Our target is a DUF3887 domain-containing protein from the bacterium Flavobacterium kingsejongi; DUF marks a domain of unknown function. The binder is a nanobody, a single antibody domain that reaches its target through three loops, CDR1, CDR2 and CDR3. Every structure and binding effect here is a computed estimate, and only experiments could confirm it. Residues are numbered sequentially along each chain shown.

Target sequence: MLTINHLLEMKKLFILSFVLLSTLCYSQAEETGKAFITTLFGKKDMAKSITYLDATISSELTKENLGEIIQQIEGQLGKFKSIISVKKEGSVFYYYSDFEKAKIDIQLSFTEANKINGFYFVPHEEK

Starting binder sequence: QVQLVESGGGLVQAGDSLTLSCAASGRTSGILAMGWFRQHPGKEREFVASISWSSGSTYYADSVKGRFTISRDDVKNMVYLQMNSLKPEDTAVYYCAAPSFLASPELWPILGYWGQGTQVTVSS

Predicted complex (target, then binder):
């Protein structure tokens, strides 16, 4: 027989579970973005890099043209060194990244399935 | 590699119109955006206008809104800047630019391909 106290405890459990699931989803997206950036710019593994992308952008970023894009970016920024820090703003993650010739943000956004559906370079802004 | 070549600059009177063209060649299938910057004498390059290839969305600096229009021709890989109601302060070298990957205009100086520039001079 359910009482008011049992109903409140069940609601608390649902709320806690939702918060935990939401936190795990954000942490999973952040780690996916780190893995993508290091695979793409660090290891230069184009075949693996493509696997992180959602179909909406992987149709434009093939293995062949992604390699050529990275070569062009390295010519302009130098080699990738590291991710300095990561900041989340809303549904978007900003990876403050250190290249030989510049420090910039790599902006990534994700589908609910943790696939990258947005990939963009922006200036780093202190916040 | 992408090569950009501007044309259409010249000497005009205040109030005149002028159309700049930019031809893109080389690896143009990967072009994601193109735009125009200008450099006034003794100043750094400043953003003028850009167009996204996928969406066709256009962006303008406040100083040119309502007077300048950017457009594109996907088949010819051309970008145009229609400049109306020209003022002496529009006098500059105009550069066509394209980013090597999607980037905000502030990063195009370090992540972009650039043309050689075309001079626009507006006399009063």

The modelled site on the target has two characters. One helix, running from E60 to L77, offers acidic and polar side chains (E60, E68, Q72, Q76) along with greasy ones (I69, I73, L77). Beside it, strands offer A102, I104 and the run F119 to V122, with P123 just after. In the starting binder, CDR3 does most of the work: F101, L107 and L111 cover greasy target residues, while S104 pairs backbone to backbone with target F121. From CDR1, R27 forms a salt bridge with target E68. This start is the first "current lead", and each trial changes whichever design holds that place.

Trial 1 concerns a CDR3 residue at the edge of the greasy patch. Would the binder bind better or worse after I110→R?

Prediction: Worse. I110 only grazes target Q76, L77 and A102, and the model finds no reliable placement for R110. A likely reason is that a charged side chain is poorly suited to greasy neighbours such as L77. The current lead stays.

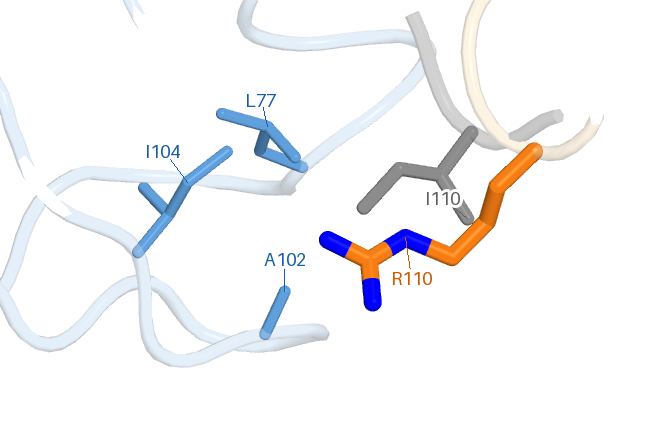
Swap I110→R near target L77, A102 and I104, with the old side chain in gray, the new one in orange and the target's residues in blue. The close-ups each come from a single predicted structure, whose polar contacts are dashed; the text goes by what most predictions agree on, which may be fewer bonds.

Trial 2 moves to the end of CDR3. If the Y113→M variant were made, would it lose grip on the target?

Prediction: Yes, its grip would loosen. Y113 hydrogen-bonds to target Q72 and rests against it; M113 has no dependable modelled position. Methionine lacks tyrosine's hydroxyl and ring, which may be what this polar neighbour misses. The lead is unchanged.

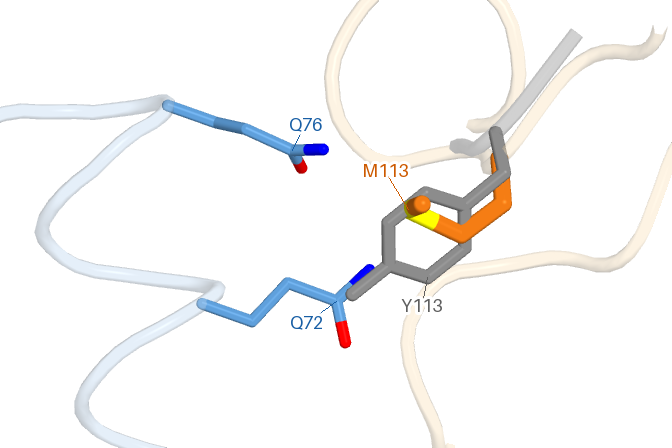
Swap Y113→M near target Q72 and Q76.

Trial 3 tests another CDR3 position. Would L111→N be a gain or a loss for binding to the target?

Prediction: A loss, and a large one. L111 sits against target L77 and F121, both greasy. The pose of N111 can't be trusted, but a polar amide probably makes a poor substitute for leucine there. The lead stands.

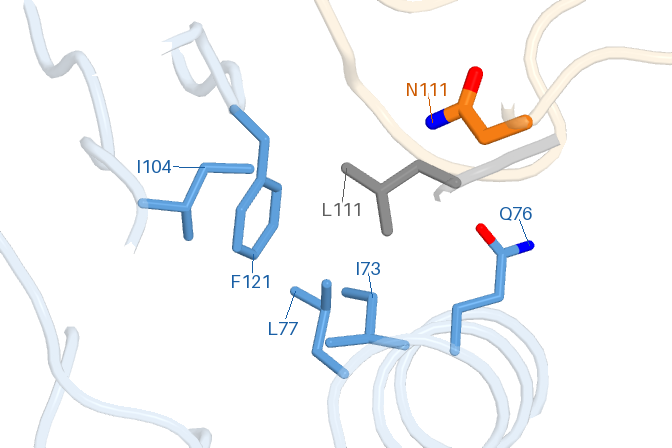
Swap L111→N near target I73, Q76, L77, I104 and F121.

Trial 4 exchanges one greasy CDR3 side chain for another. If we make F101→M, do we lose affinity?

Prediction: Yes, affinity falls. F101 nestles among target I69, I73, F119 and F121, while M101 gets no clear placement. Since methionine is greasy too, the missing aromatic ring is a plausible cause. The lead remains as it was.

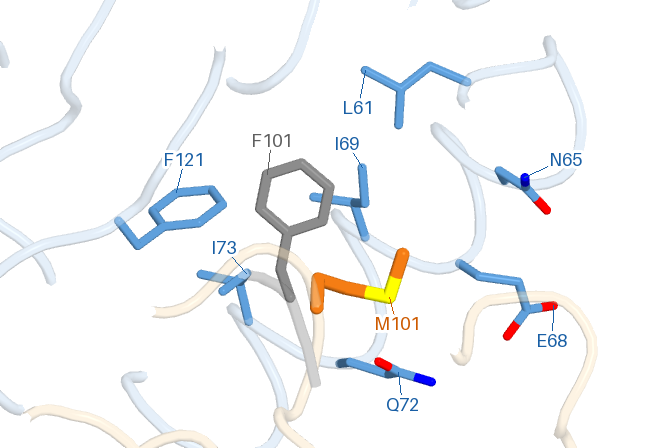
Swap F101→M near target L61, N65, E68, I69, Q72, I73 and F121.

Trial 5 makes three swaps at once, one in CDR1 and two in CDR3. Is binding to the target enhanced by the G30→N, F101→V, A103→M variant?

Prediction: No, strongly diminished. G30 has no steady contact to lose. F101 has its greasy pocket, and A103 touches target F121 and makes a backbone hydrogen bond to Y120. None of the new side chains is placed reliably. Valine's smaller, non-aromatic side chain may contribute, but the three effects can't be separated. The lead is kept.

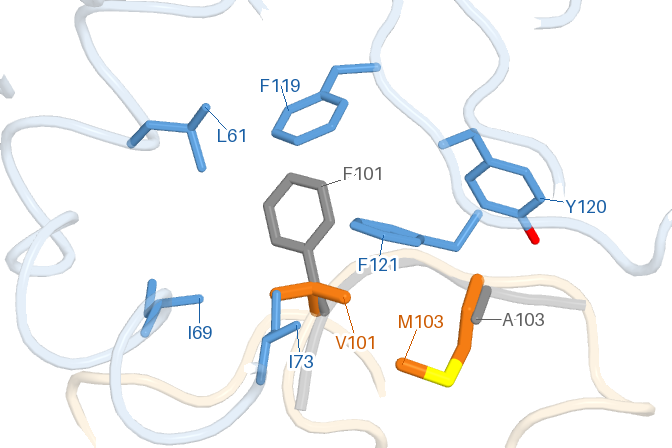
Swaps F101→V and A103→M near target L61, I69, I73, F119, Y120 and F121.

Trial 6 changes three more CDR3 residues. Which direction does binding move with L102→Y, S104→P and I110→Q?

Prediction: Downward, by a lot. L102 lies against target Y120, and both L102 and S104 pair through their backbones with F121. The new arrangement is unresolved. Proline has no backbone N–H to offer, so P104 may disturb that pairing, though the bundle doesn't prove it. The lead holds.

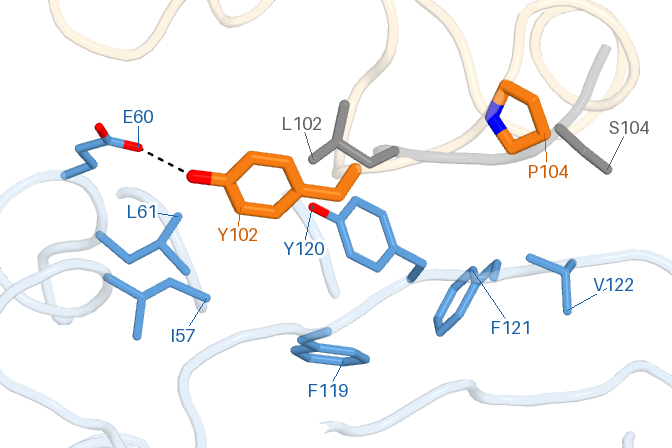
Swaps L102→Y and S104→P near target I57, E60, L61, F119, Y120, F121 and V122.

Trial 7 stays in the greasy stretch of CDR3. Would the binder bind better or worse after L107→K, I110→L and L111→V?

Prediction: Much worse. L107 covers target I104, F121, V122 and P123, and L111 covers L77 and F121. The model can't settle the replacements. Lysine's charge is a reasonable suspect among such greasy residues, but blame can't be assigned within the group. The lead doesn't change.

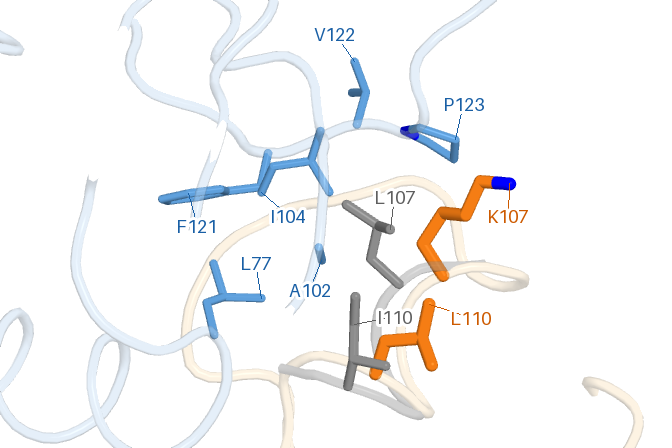
Swaps L107→K and I110→L near target L77, A102, I104, F121, V122 and P123, with the variant laid onto the earlier design's pose.

Trial 8 takes one swap from trial 6 and tests it alone. If the L102→Y variant were made, would it lose grip on the target?

Prediction: No, its grip would tighten. Y102 still lies against target Y120 and keeps the backbone pairing with F121, and it adds a hydrogen bond to E60. Tyrosine probably suits this spot because it is both aromatic and polar. The swap is carried forward, so Y102 belongs to the current lead.

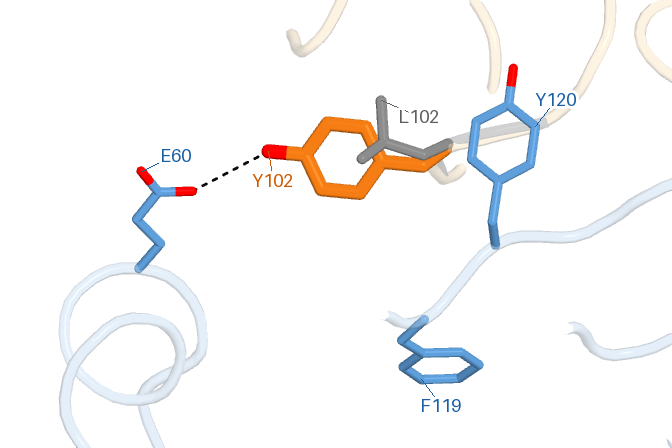
Swap L102→Y near target E60, F119 and Y120.

Trial 9 builds on that lead. Would F101→T, A103→E and L111→P be a gain or a loss for binding to the target?

Prediction: A loss, again a large one. In this lead F101 also reaches target L61, and L111 also reaches I73; A103 still touches F121. No trustworthy pose emerges for the trio. Placing polar T101 and charged E103 beside greasy residues may well hurt, though their shares are unknown. The lead with Y102 stays.

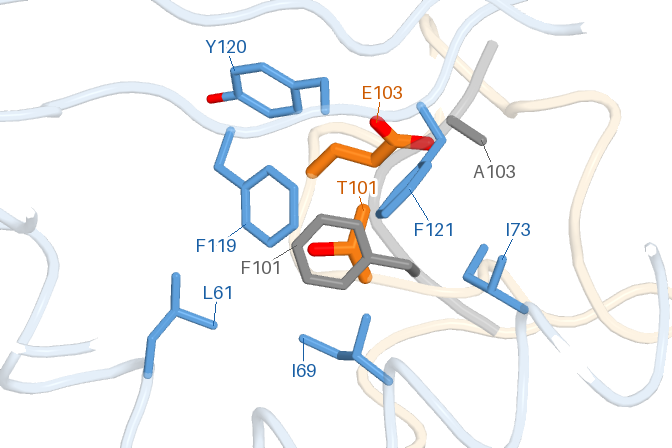
Swaps F101→T and A103→E near target L61, I69, I73, F119, Y120 and F121.

Trial 10 offers a milder change at F101, with company. If we make F101→L, S104→M and I110→S, do we lose affinity?

Prediction: Yes, affinity falls far. F101 fills the same greasy pocket, S104 pairs with the backbone of target F121, and I110 now rests on L77. The new contacts can't be read with confidence. Leucine is greasy but not aromatic, which may matter, yet the other swaps could be responsible. The lead is retained.

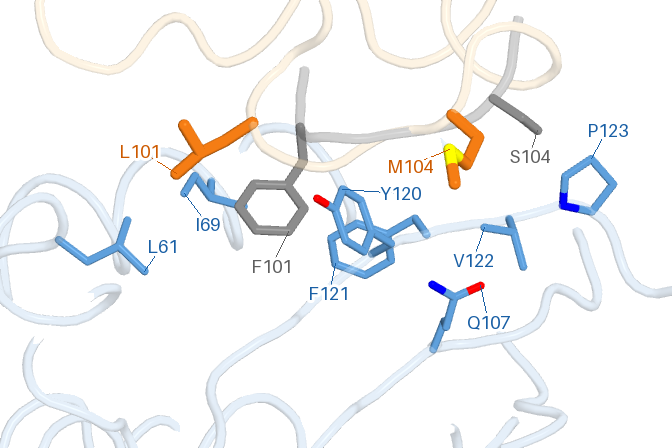
Swaps F101→L and S104→M near target L61, I69, Q107, Y120, F121, V122 and P123.

Trial 11 leaves F101 alone. Is binding to the target enhanced by the S104→V, L107→P, L111→T variant?

Prediction: No, severely diminished. L107 and L111 both cover greasy target residues, and S104 holds its backbone pairing with F121. The model gives no firm position for any replacement. Losing two leucines' greasy bulk is a likely factor, but the trial doesn't isolate it. The lead is untouched.

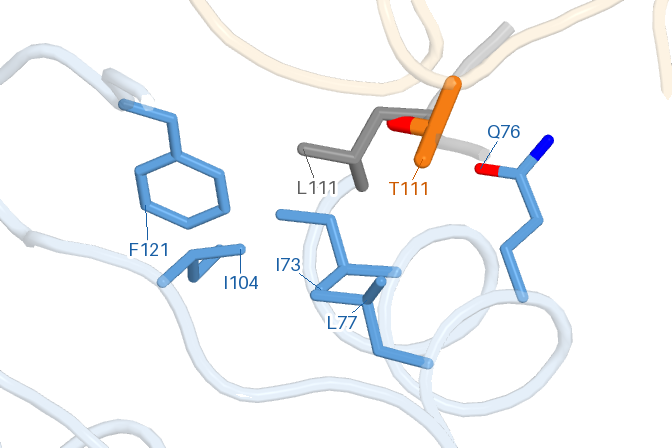
Swap L111→T near target I73, Q76, L77, I104 and F121, with the variant laid onto the earlier design's pose.

Trial 12 brings in CDR2. Which direction does binding move with S52→R, I110→L and G112→A?

Prediction: Upward. S52 has no steady contact, whereas R52 forms a salt bridge with target E60 and a hydrogen bond to Y120. L110 keeps the contact with L77, but A112 loses G112's backbone hydrogen bond to Q76. Elsewhere, R27's salt bridge with E68 and Y113's bond to Q72 disappear, while L32, S54 and S100 gain contacts. Opposite charges at R52 and E60 probably help, though the credit belongs to the group. All three swaps join the lead.

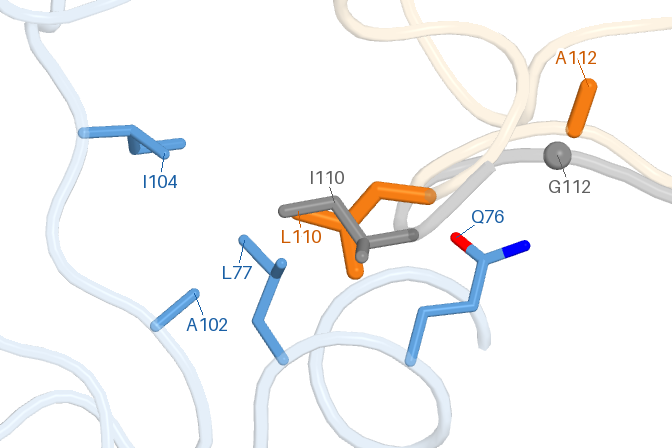
Swaps I110→L and G112→A near target Q76, L77, A102 and I104.

Trial 13 tests the updated lead. Would the binder bind better or worse after L32→W, F101→I and Y102→M?

Prediction: Worse. W32 loses L32's contacts with target L61 and I69. I101 no longer touches L61 or I73. M102 keeps its packing and backbone pairing but gives up the hydrogen bond to E60, as expected without a hydroxyl. Which loss weighs most is unclear. The lead stays.

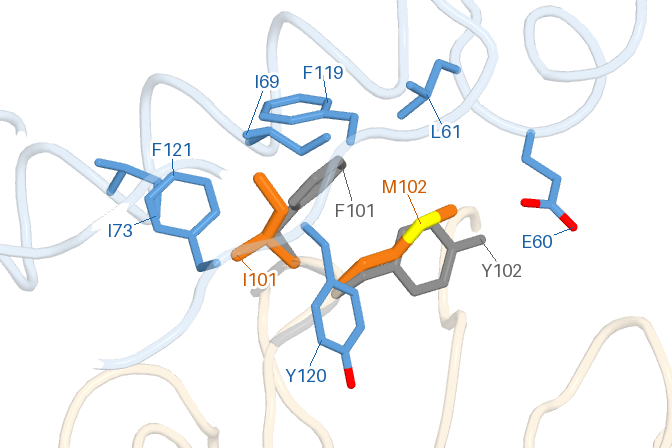
Swaps F101→I and Y102→M near target E60, L61, I69, I73, F119, Y120 and F121.

Trial 14 returns to CDR1. If the G30→S variant were made, would it lose grip on the target?

Prediction: No, its grip stays about the same. G30 only brushes target N65, E68 and I69, while S30 hydrogen-bonds to Q72. The contacts don't explain why this extra bond brings no visible benefit. The swap isn't carried forward.

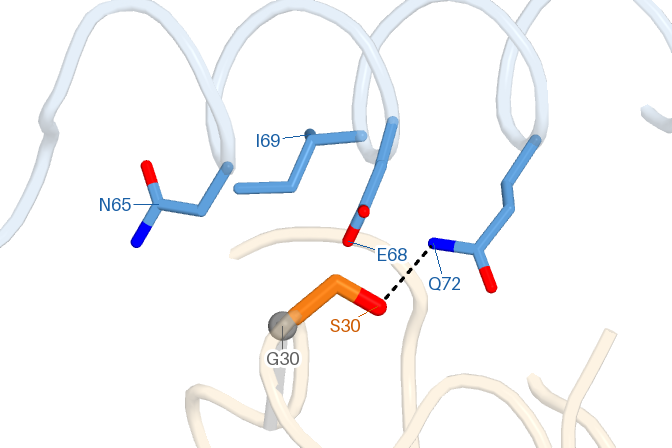
Swap G30→S near target N65, E68, I69 and Q72.

Trial 15 repeats that swap with two partners in CDR3. Would G30→S, P99→L and S104→A be a gain or a loss for binding to the target?

Prediction: A gain. S30 now bonds to target N65, L99 just reaches Q72, and A104 keeps the backbone pairing with F121 while touching V122. R27 regains its salt bridge with E68, though contacts with L61 are lost. Small, greasy alanine plausibly suits V122, but the trio shares the credit. All three swaps are carried forward.

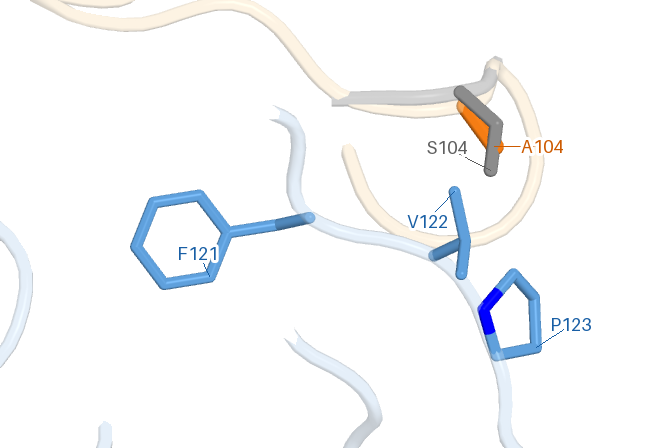
Swap S104→A near target F121, V122 and P123.

This last lead is the best design overall, predicted to bind far better than the start. It carries G30→S, S52→R, P99→L, L102→Y, S104→A, I110→L and G112→A.

Final binder sequence: QVQLVESGGGLVQAGDSLTLSCAASGRTSSILAMGWFRQHPGKEREFVASIRWSSGSTYYADSVKGRFTISRDDVKNMVYLQMNSLKPEDTAVYYCAALSFYAAPELWPLLAYWGQGTQVTVSS

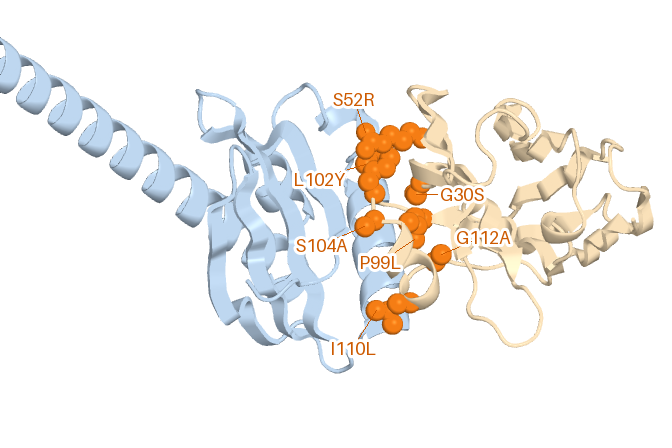
The whole final complex, with the target in pale blue, the binder in pale orange and the side chains that differ from the start as orange spheres.

What does this target want from a binder? The predictions favor a greasy CDR3 core with polar contacts around it. At 101 they favor phenylalanine: methionine alone weakens binding, and V, T, L and I all appear in losing groups. At 111 they favor leucine, since asparagine alone is very costly and V, P and T fare badly in company. L107 also looks worth keeping, though K and P were tried only in groups. Position 110 wants a greasy side chain; arginine alone hurts, while leucine appears in both a losing and a winning group.

Around that core, tyrosine at 102 has the clearest support, because it helps on its own by adding a bond to target E60. Tyrosine at 113 suits Q72 better than methionine does. R27 can pair with acidic E68. R52 arrived in a winning group, but its salt bridge with E60 is not among the final model's confident contacts, so its value is less certain. At 104, a small residue that preserves the backbone pairing with F121 seems best: alanine came with a gain, and P, M and V with losses, always alongside other swaps. Small A103 is likewise best left alone, as M and E appear only in losing groups. Above all, avoid placing charge or lone polar groups against the greasy patch, and avoid trimming the side chains that fill it.